A tryptophan on a helix of the target, an HTH arsR-type domain-containing protein, was the most distinctive residue of the site, offering a broad aromatic ring near two cysteines and several polar side chains. The binder was a helical miniprotein of 81 residues. All structures and effects on binding were computed with a model, not measured.

Target sequence: MEHGQAVWLPGDETRRWELHAKFFDGLANPTRLKIIEFLLERGEMNVSQITEAVGMSQSQVSNQLACLKWCGYVTSRSEGKFVYYRVTDPRIREIIRLARAVVADNAEHVRSCTRMGQG

Starting binder: SKLEKFLKNLFKEVLQELKKETDSDMFAGMANIAEAGDEGSFNLMFSPLVIRLPDYLKGVSEDSSAEDIKKAFREEALKNQ

The two are predicted to dock like this:
Amino acid sequence: MEHGQAVWLPGDETRRWELHAKFFDGLANPTRLKIIEFLLERGEMNVSQITEAVGMSQSQVSNQLACLKWCGYVTSRSEGKFVYYRVTDPRIREIIRLARAVVADNAEHVRSCTRMGQG
Amino acid sequence: SKLEKFLKNLFKEVLQELKKETDSDMFAGMANIAEAGDEGSFNLMFSPLVIRLPDYLKGVSEDSSAEDIKKAFREEALKNQ
Repeated sequence: MEHGQAVWLPGDETRRWELHAKFFDGLANPTRLKIIEFLLERGEMNVSQITEAVGMSQSQVSNQLACLKWCGYVTSRSEGKFVYYRVTDPRIREIIRLARAVVADNAEHVRSCTRMGQG
Repeated sequence: SKLEKFLKNLFKEVLQELKKETDSDMFAGMANIAEAGDEGSFNLMFSPLVIRLPDYLKGVSEDSSAEDIKKAFREEALKNQ
């Protein structure tokens, strides 16, 4: 091993690629995508409103909201008894719009890709 | 790696402790994800700590107590609350 561990560890450039991949991993979940898209479409929403819009159990929504908040995709504020969520960085709207366009134009290839999809 | 699995298990312990000690819906949801075996979502939540992993290793050896490592995880988690 080389002298000093900092020298052989992945540098800032390699760490940036890992960060970019992790950013897309945050979007790579149907429940998280649904939550984010409703928040972008309707603005700030509380847990009950999100649950109704997404059409899933409140526990599933709450768990994924916790994950989204921890990872920085959403932020929250309390108002009385309610916690309201919003997307932290509105530039995510354009990323999702482009992704939807790509998928719409290439749905069969995306659906059939075993290496991208179900693993 | 053995070290990654060890660190992940310590983080799961921290999440359970924070779920019990706080009224945080975030920590409760994160703990529930860990319990449910949703590895994808768990790894996503763990990744901020993994990105900082070299820094933790410089200050904490494998022989360092699990208590020191959990303290570091707890401190980082509470900053993000």

## Mutant 1: Phe11Ile, Asn32Gln, Ala77Leu

Three binder helices were changed at once. Phe11 in helix 1 had grazed target Trp70, Asn32 in helix 2 had hydrogen-bonded to target Asn63, and Ala77 in helix 4 had rested against Trp70. Applied together, the swaps were predicted to be highly detrimental to binding and were dropped. No reliable complex emerged, so the loss could not be traced to any one contact.

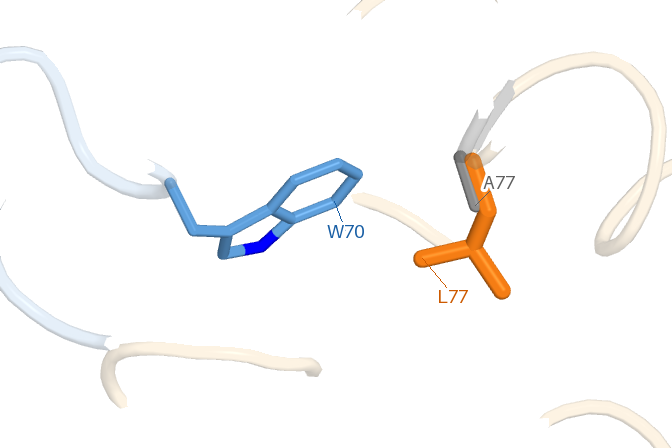
Ala77Leu beside target Trp70, with the old side chain in gray, the new one in orange and the target in blue. In every panel, a dashed line is a polar contact in that particular model; only those that persist from model to model count as bonds in the text.

## Mutant 2: Leu44Gln

Binder Leu44, in helix 3, had lain against target Asp25, Gly26 and Cys71. The Leu44Gln mutant was expected to bind less avidly than the starting design. Glutamine kept those contacts, reached Cys67 and hydrogen-bonded to the target backbone at Lys22 and Gly26. The new bonds probably failed to repay the cost of stripping water from an amide, and leucine stayed.

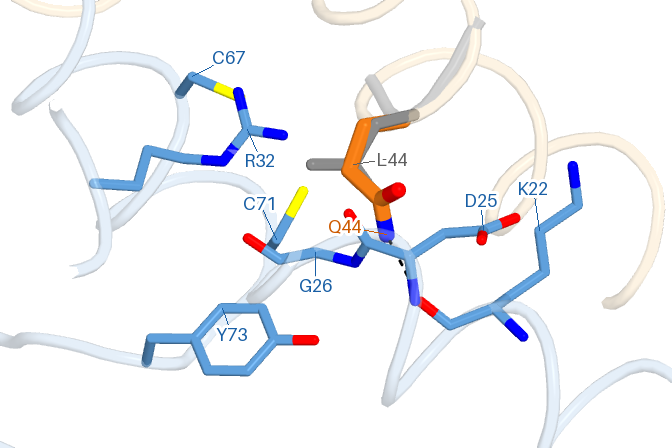
Leu44Gln among target Lys22, Asp25, Gly26, Cys67 and Cys71.

## Mutant 3: Ile51Val

Further along binder helix 3, Ile51 had touched target Leu19. After Ile51Val, the binder was predicted to bind about as before. The shorter valine made no lasting target contact, which suggested that touching Leu19 contributed little. The swap was not adopted.

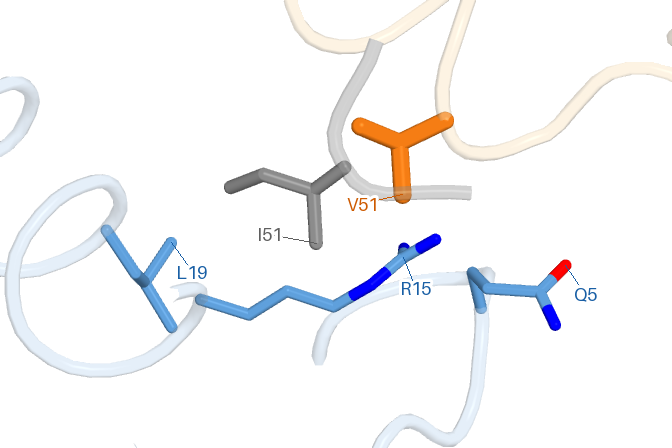
Ile51Val with target Gln5, Arg15 and Leu19.

## Mutant 4: Met30Val

Met30, in binder helix 2, had nestled against target Ala66 and Trp70. With the best design so far as the baseline, Met30Val lowered predicted affinity and was set aside. Valine retained both partners, and binder Leu15 and Phe27 settled against Trp70. However, binder Met45 lost its contact with Cys67 and its hydrogen bond to the Trp70 backbone, so the short, branched residue may have rearranged the surrounding packing unfavorably.

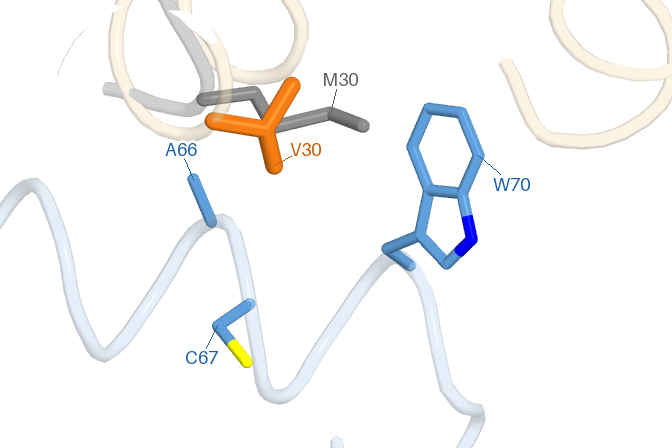
Met30Val near target Ala66, Cys67 and Trp70.

## Mutant 5: Asp38Ser

Asp38, in a binder loop, had hydrogen-bonded to target Gln64. Modelled against the target, Asp38Ser showed a loss in affinity. Serine found no steady partner, probably because its small hydroxyl could not replace the longer, charged acceptor. Aspartate was retained.

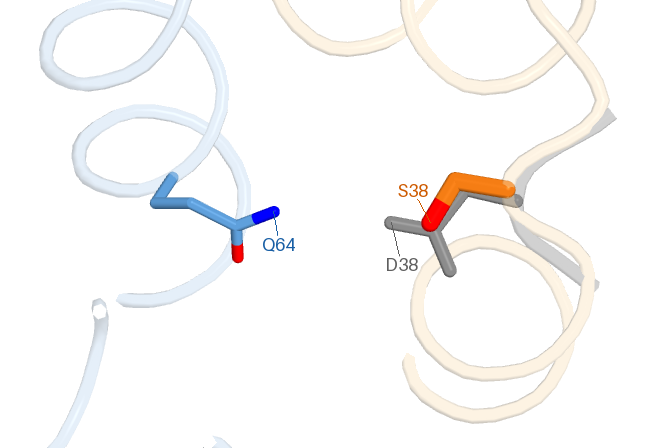
Asp38Ser with target Gln64.

## Mutant 6: Ile33Thr, Arg52Trp, Ala77His

Binder Ile33, in helix 2, had leaned on target Asn63, and Ala77 on Trp70, while Arg52 in helix 3 had no stable target contact. In this binder, the combination was predicted to be very damaging to binding and was discarded.

Thr33 met target Cys67 instead, Trp52 only brushed Arg15 and Leu19, and His77 stayed on Trp70. Elsewhere, binder Ile51 gained target Glu18 and Lys22, but Asn32 lost its bond to Asn63 and binder Asn80 left Trp70. The share of each swap could not be separated.

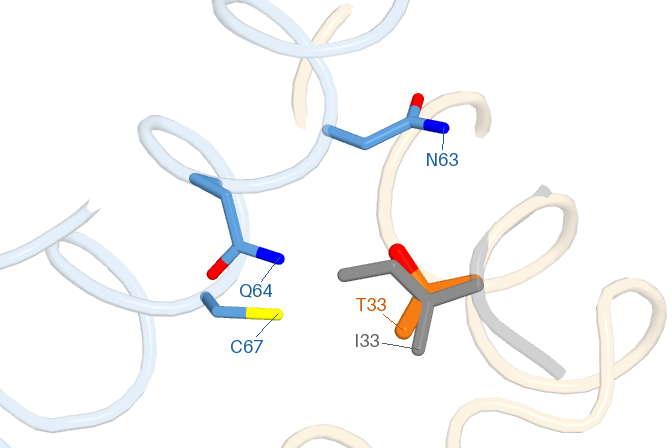
Ile33Thr near target Asn63, Gln64 and Cys67.

## Mutant 7: Ile33Val

This swap removed one carbon from the binder isoleucine that rested on target Asn63. The Ile33Val mutant was expected to bind less avidly than the best design so far and was not kept. Valine touched both Asn63 and Cys67, yet the neighboring bond from binder Asn32 to Asn63 disappeared again. Isoleucine's extra bulk may have maintained the spacing that bond needed.

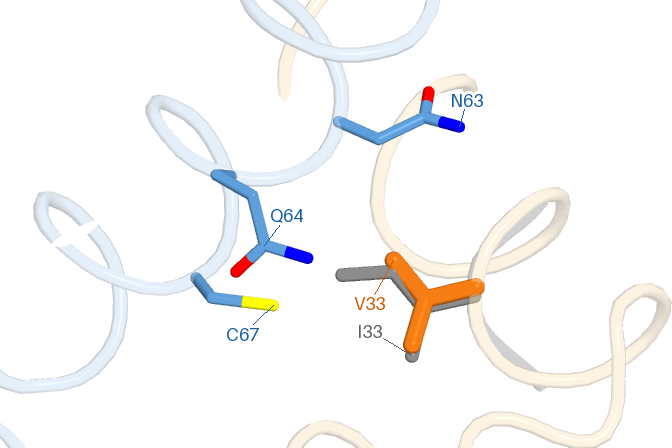
Ile33Val beside target Asn63, Gln64 and Cys67.

## Mutant 8: Phe11Tyr, Met30Asn, Leu44Val

In the binder, Phe11 had skimmed target Trp70, Met30 had covered Ala66 and Trp70, and Leu44 had met Asp25, Gly26 and Cys71. After all three swaps, the binder was predicted to bind far more loosely, and the starting design stood. The mutant could not be placed on the target with confidence. Added polarity near Trp70 was one possible cause, but no swap was isolated here.

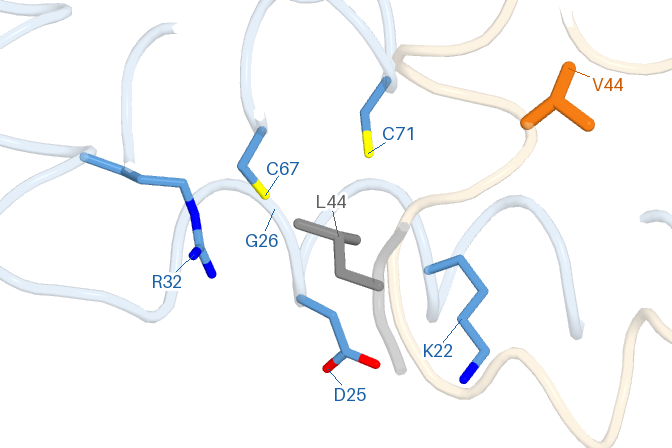
Leu44Val, laid onto the earlier design's pose, near target Asp25, Gly26 and Cys71.

## Mutant 9: Ser47Thr

Ser47, in binder helix 3, had sat against target Lys22. Relative to the best design so far, Ser47Thr lowered computed affinity, so serine remained. Threonine still touched Lys22, but the binder shifted, and its Asp38 and Ser41 both lost their hydrogen bonds to target Gln64. The extra methyl group apparently did not fit without displacing the binder.

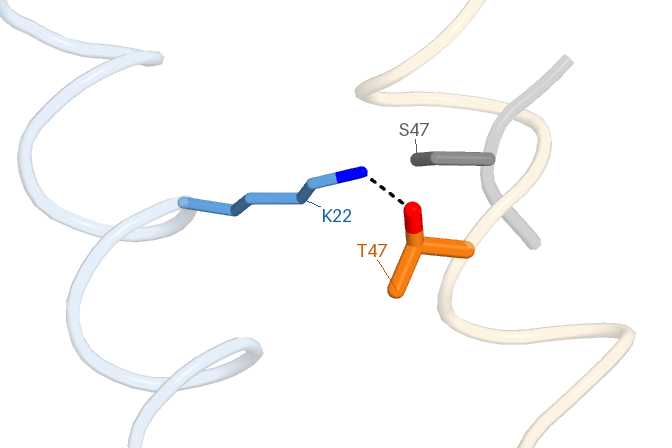
Ser47Thr against target Lys22.

## Mutant 10: Pro54Ser, Tyr56Phe, Asn80His

Pro54 and Tyr56, in binder helix 3, had made no persistent target contact, whereas Asn80 in helix 4 had touched target Trp70. Evaluated against the target, this variant showed a predicted gain in affinity and became the best design so far, with all three swaps carried forward.

His80 lay against Trp70, while Ser54 and Phe56 still lacked steady target partners. A histidine ring may have suited the indole better, or removing proline may have steadied helix 3. The contacts did not distinguish these explanations.

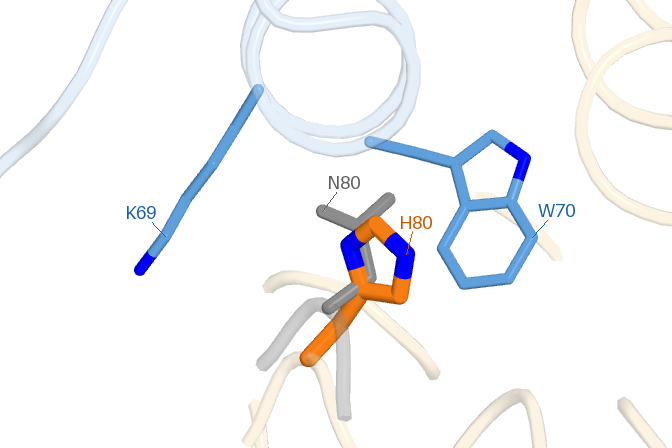
Asn80His with target Lys69 and Trp70.

## Mutant 11: Ala77Leu

Binder Ala77, still resting on target Trp70, was now changed alone. Applied to the updated binder, Ala77Leu was predicted to be detrimental to binding and was dropped. Leucine kept the contact and binder Arg52 also reached Trp70, so lost contacts did not explain the result. Crowding was plausible, since both earlier mutants with a larger residue here had also fared badly, albeit with other swaps present.

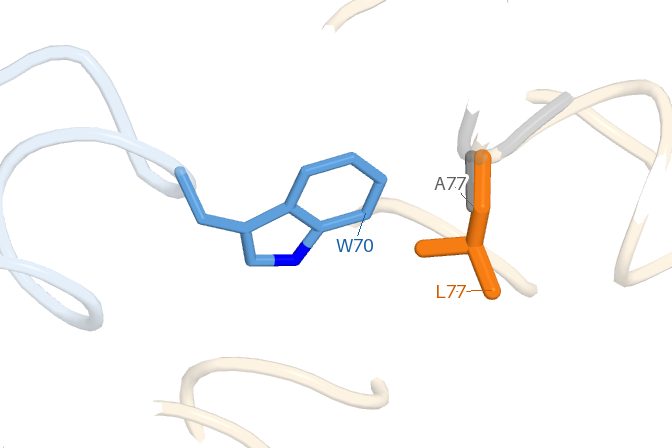
Ala77Leu next to target Trp70.

## Mutant 12: Phe27His

Phe27, in binder helix 2, had made only glancing contact with target Trp70. The Phe27His mutant was expected to bind far less avidly than the best design so far and was rejected. It gave no dependable binding geometry to inspect. Phenylalanine may have supported the binder's own hydrophobic packing in a way the more polar histidine could not.

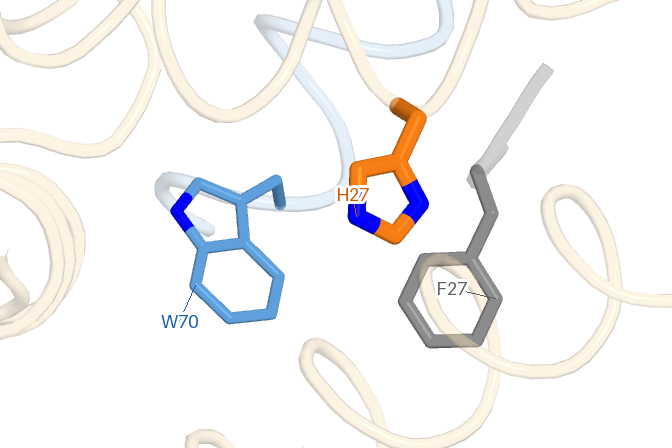
Phe27His, laid onto the earlier design's pose, near target Trp70.

## Mutant 13: Ser41Asp

Ser41, in binder helix 3, had hydrogen-bonded to target Arg32. After Ser41Asp, the binder was predicted to bind much more loosely, and serine was kept. Aspartate formed a salt bridge with Arg32, but the binder moved and its Met45 came away from target Cys67. Accommodating a larger, charged group seemingly cost more than the ion pair returned.

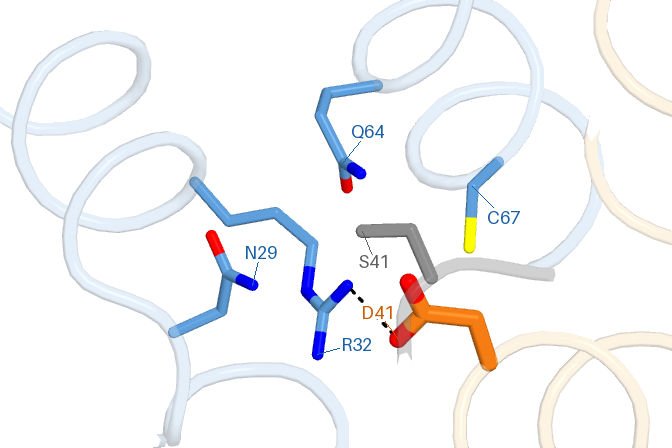
Ser41Asp among target Asn29, Arg32, Gln64 and Cys67.

## Mutant 14: Pro48Gln

Pro48, within binder helix 3, had lightly brushed target Trp70 and Cys71. With the best design so far as the baseline, Pro48Gln raised predicted affinity and was carried forward. Glutamine made fuller contact with both residues, binder Leu49 reached Trp70, and binder Arg52 hydrogen-bonded to the Trp70 backbone. Proline lacks the backbone NH that helices use for hydrogen bonding, so the gain may have come from a more regular helix as well as a longer side chain.

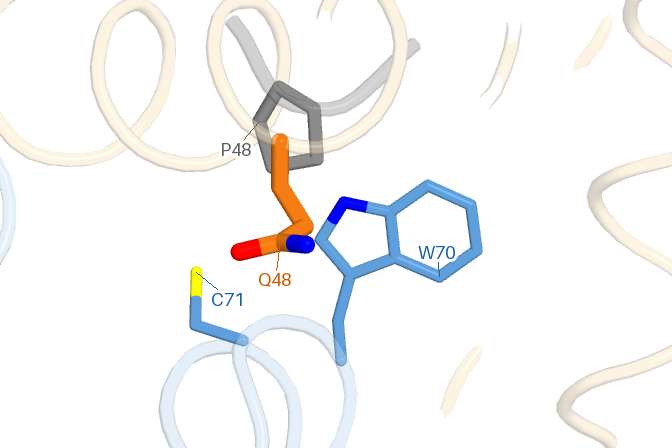
Pro48Gln beside target Trp70 and Cys71.

## Mutant 15: Met30His, Arg52Pro, Ser54Lys

Binder Met30 had contacted target Ala66 and Trp70, Arg52 had bonded to the Trp70 backbone, and Ser54 had no regular target partner. Modelled against the target, the variant showed a large loss in affinity and was discarded.

His30 kept both contacts and bonded to the Ala66 backbone, and binder His80 bonded to that of Trp70. However, neither Pro52 nor Lys54 held the target, and binder Met26 lost Ala66, Lys69 and Trp70. Lost methionine packing and a proline in helix 3 were both plausible causes.

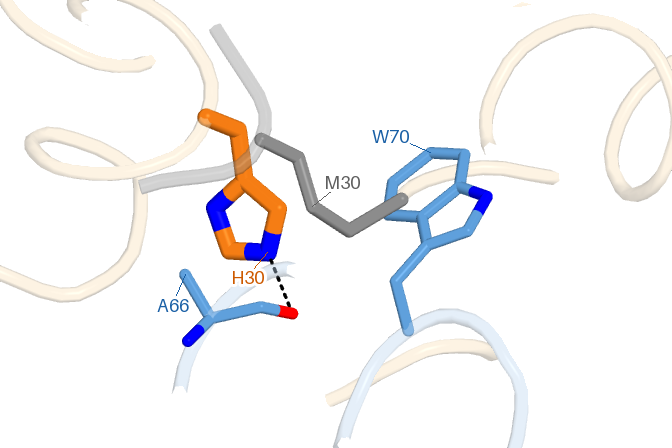
Met30His with target Ala66 and Trp70.

## Mutant 16: Leu44Val

Binder Leu44, against target Asp25, Gly26 and Cys71, was this time shortened with no accompanying swap. Applied to this binder, Leu44Val was predicted to be roughly neutral for binding and was not adopted. Valine kept Asp25 and Gly26 but gave up Cys71. Set beside the glutamine result, this suggested that nonpolar character mattered more than length, although the two were tried in different backgrounds.

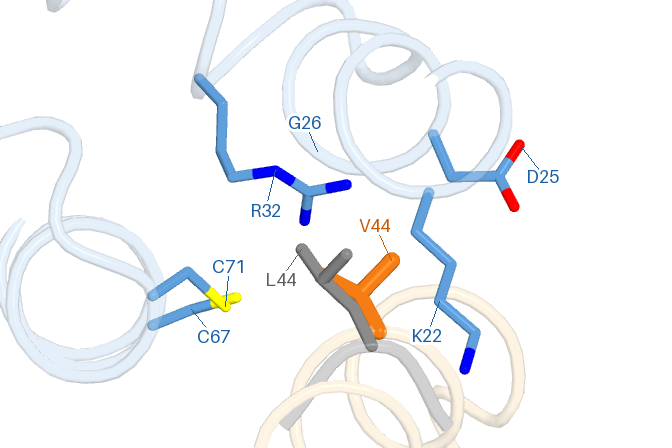
Leu44Val among target Lys22, Asp25, Gly26, Cys67 and Cys71.

## The final design

The best design overall was mutant 14, carrying Pro48Gln, Pro54Ser, Tyr56Phe and Asn80His. It was predicted to bind far better than the start, and its interface was modelled with confidence.

Final binder: SKLEKFLKNLFKEVLQELKKETDSDMFAGMANIAEAGDEGSFNLMFSQLVIRLSDFLKGVSEDSSAEDIKKAFREEALKHQ

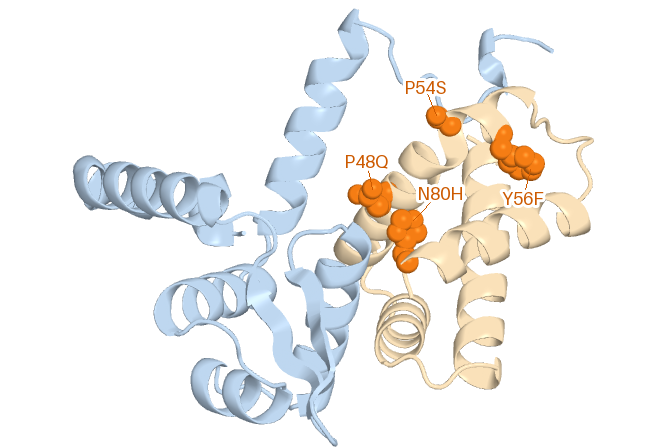
The final complex, with the target pale blue, the binder pale orange and the side chains that differ from the start as orange spheres.

## What the target wanted

The predictions favored a binder that surrounded target Trp70, using nonpolar Phe11, Met26, Met30, Met45 and Leu49, a small Ala77, and Phe27 as probable support. Glutamine was preferred to proline at binder position 48, and with it Arg52 joined Met45 in bonding to the Trp70 backbone. His80 also lay on the tryptophan, though its benefit was never separated from that of Ser54 and Phe56.

Beyond this cluster, they favored hydrogen bonds from binder Asn32 to target Asn63, from Asp38 to Gln64, and from a small, neutral Ser41 to Arg32 and Gln64. Binder position 33 did best with isoleucine, 47 with serine and 44 with a nonpolar residue, while 51 tolerated shortening.

The predictions argued against extra bulk at binder positions 47 and 77, shorter side chains at 30, 33 and 38, added polarity at 27 and 44, and a negative charge at 41. New hydrogen bonds or salt bridges brought no predicted gain in mutants that also lost their existing methionine packing.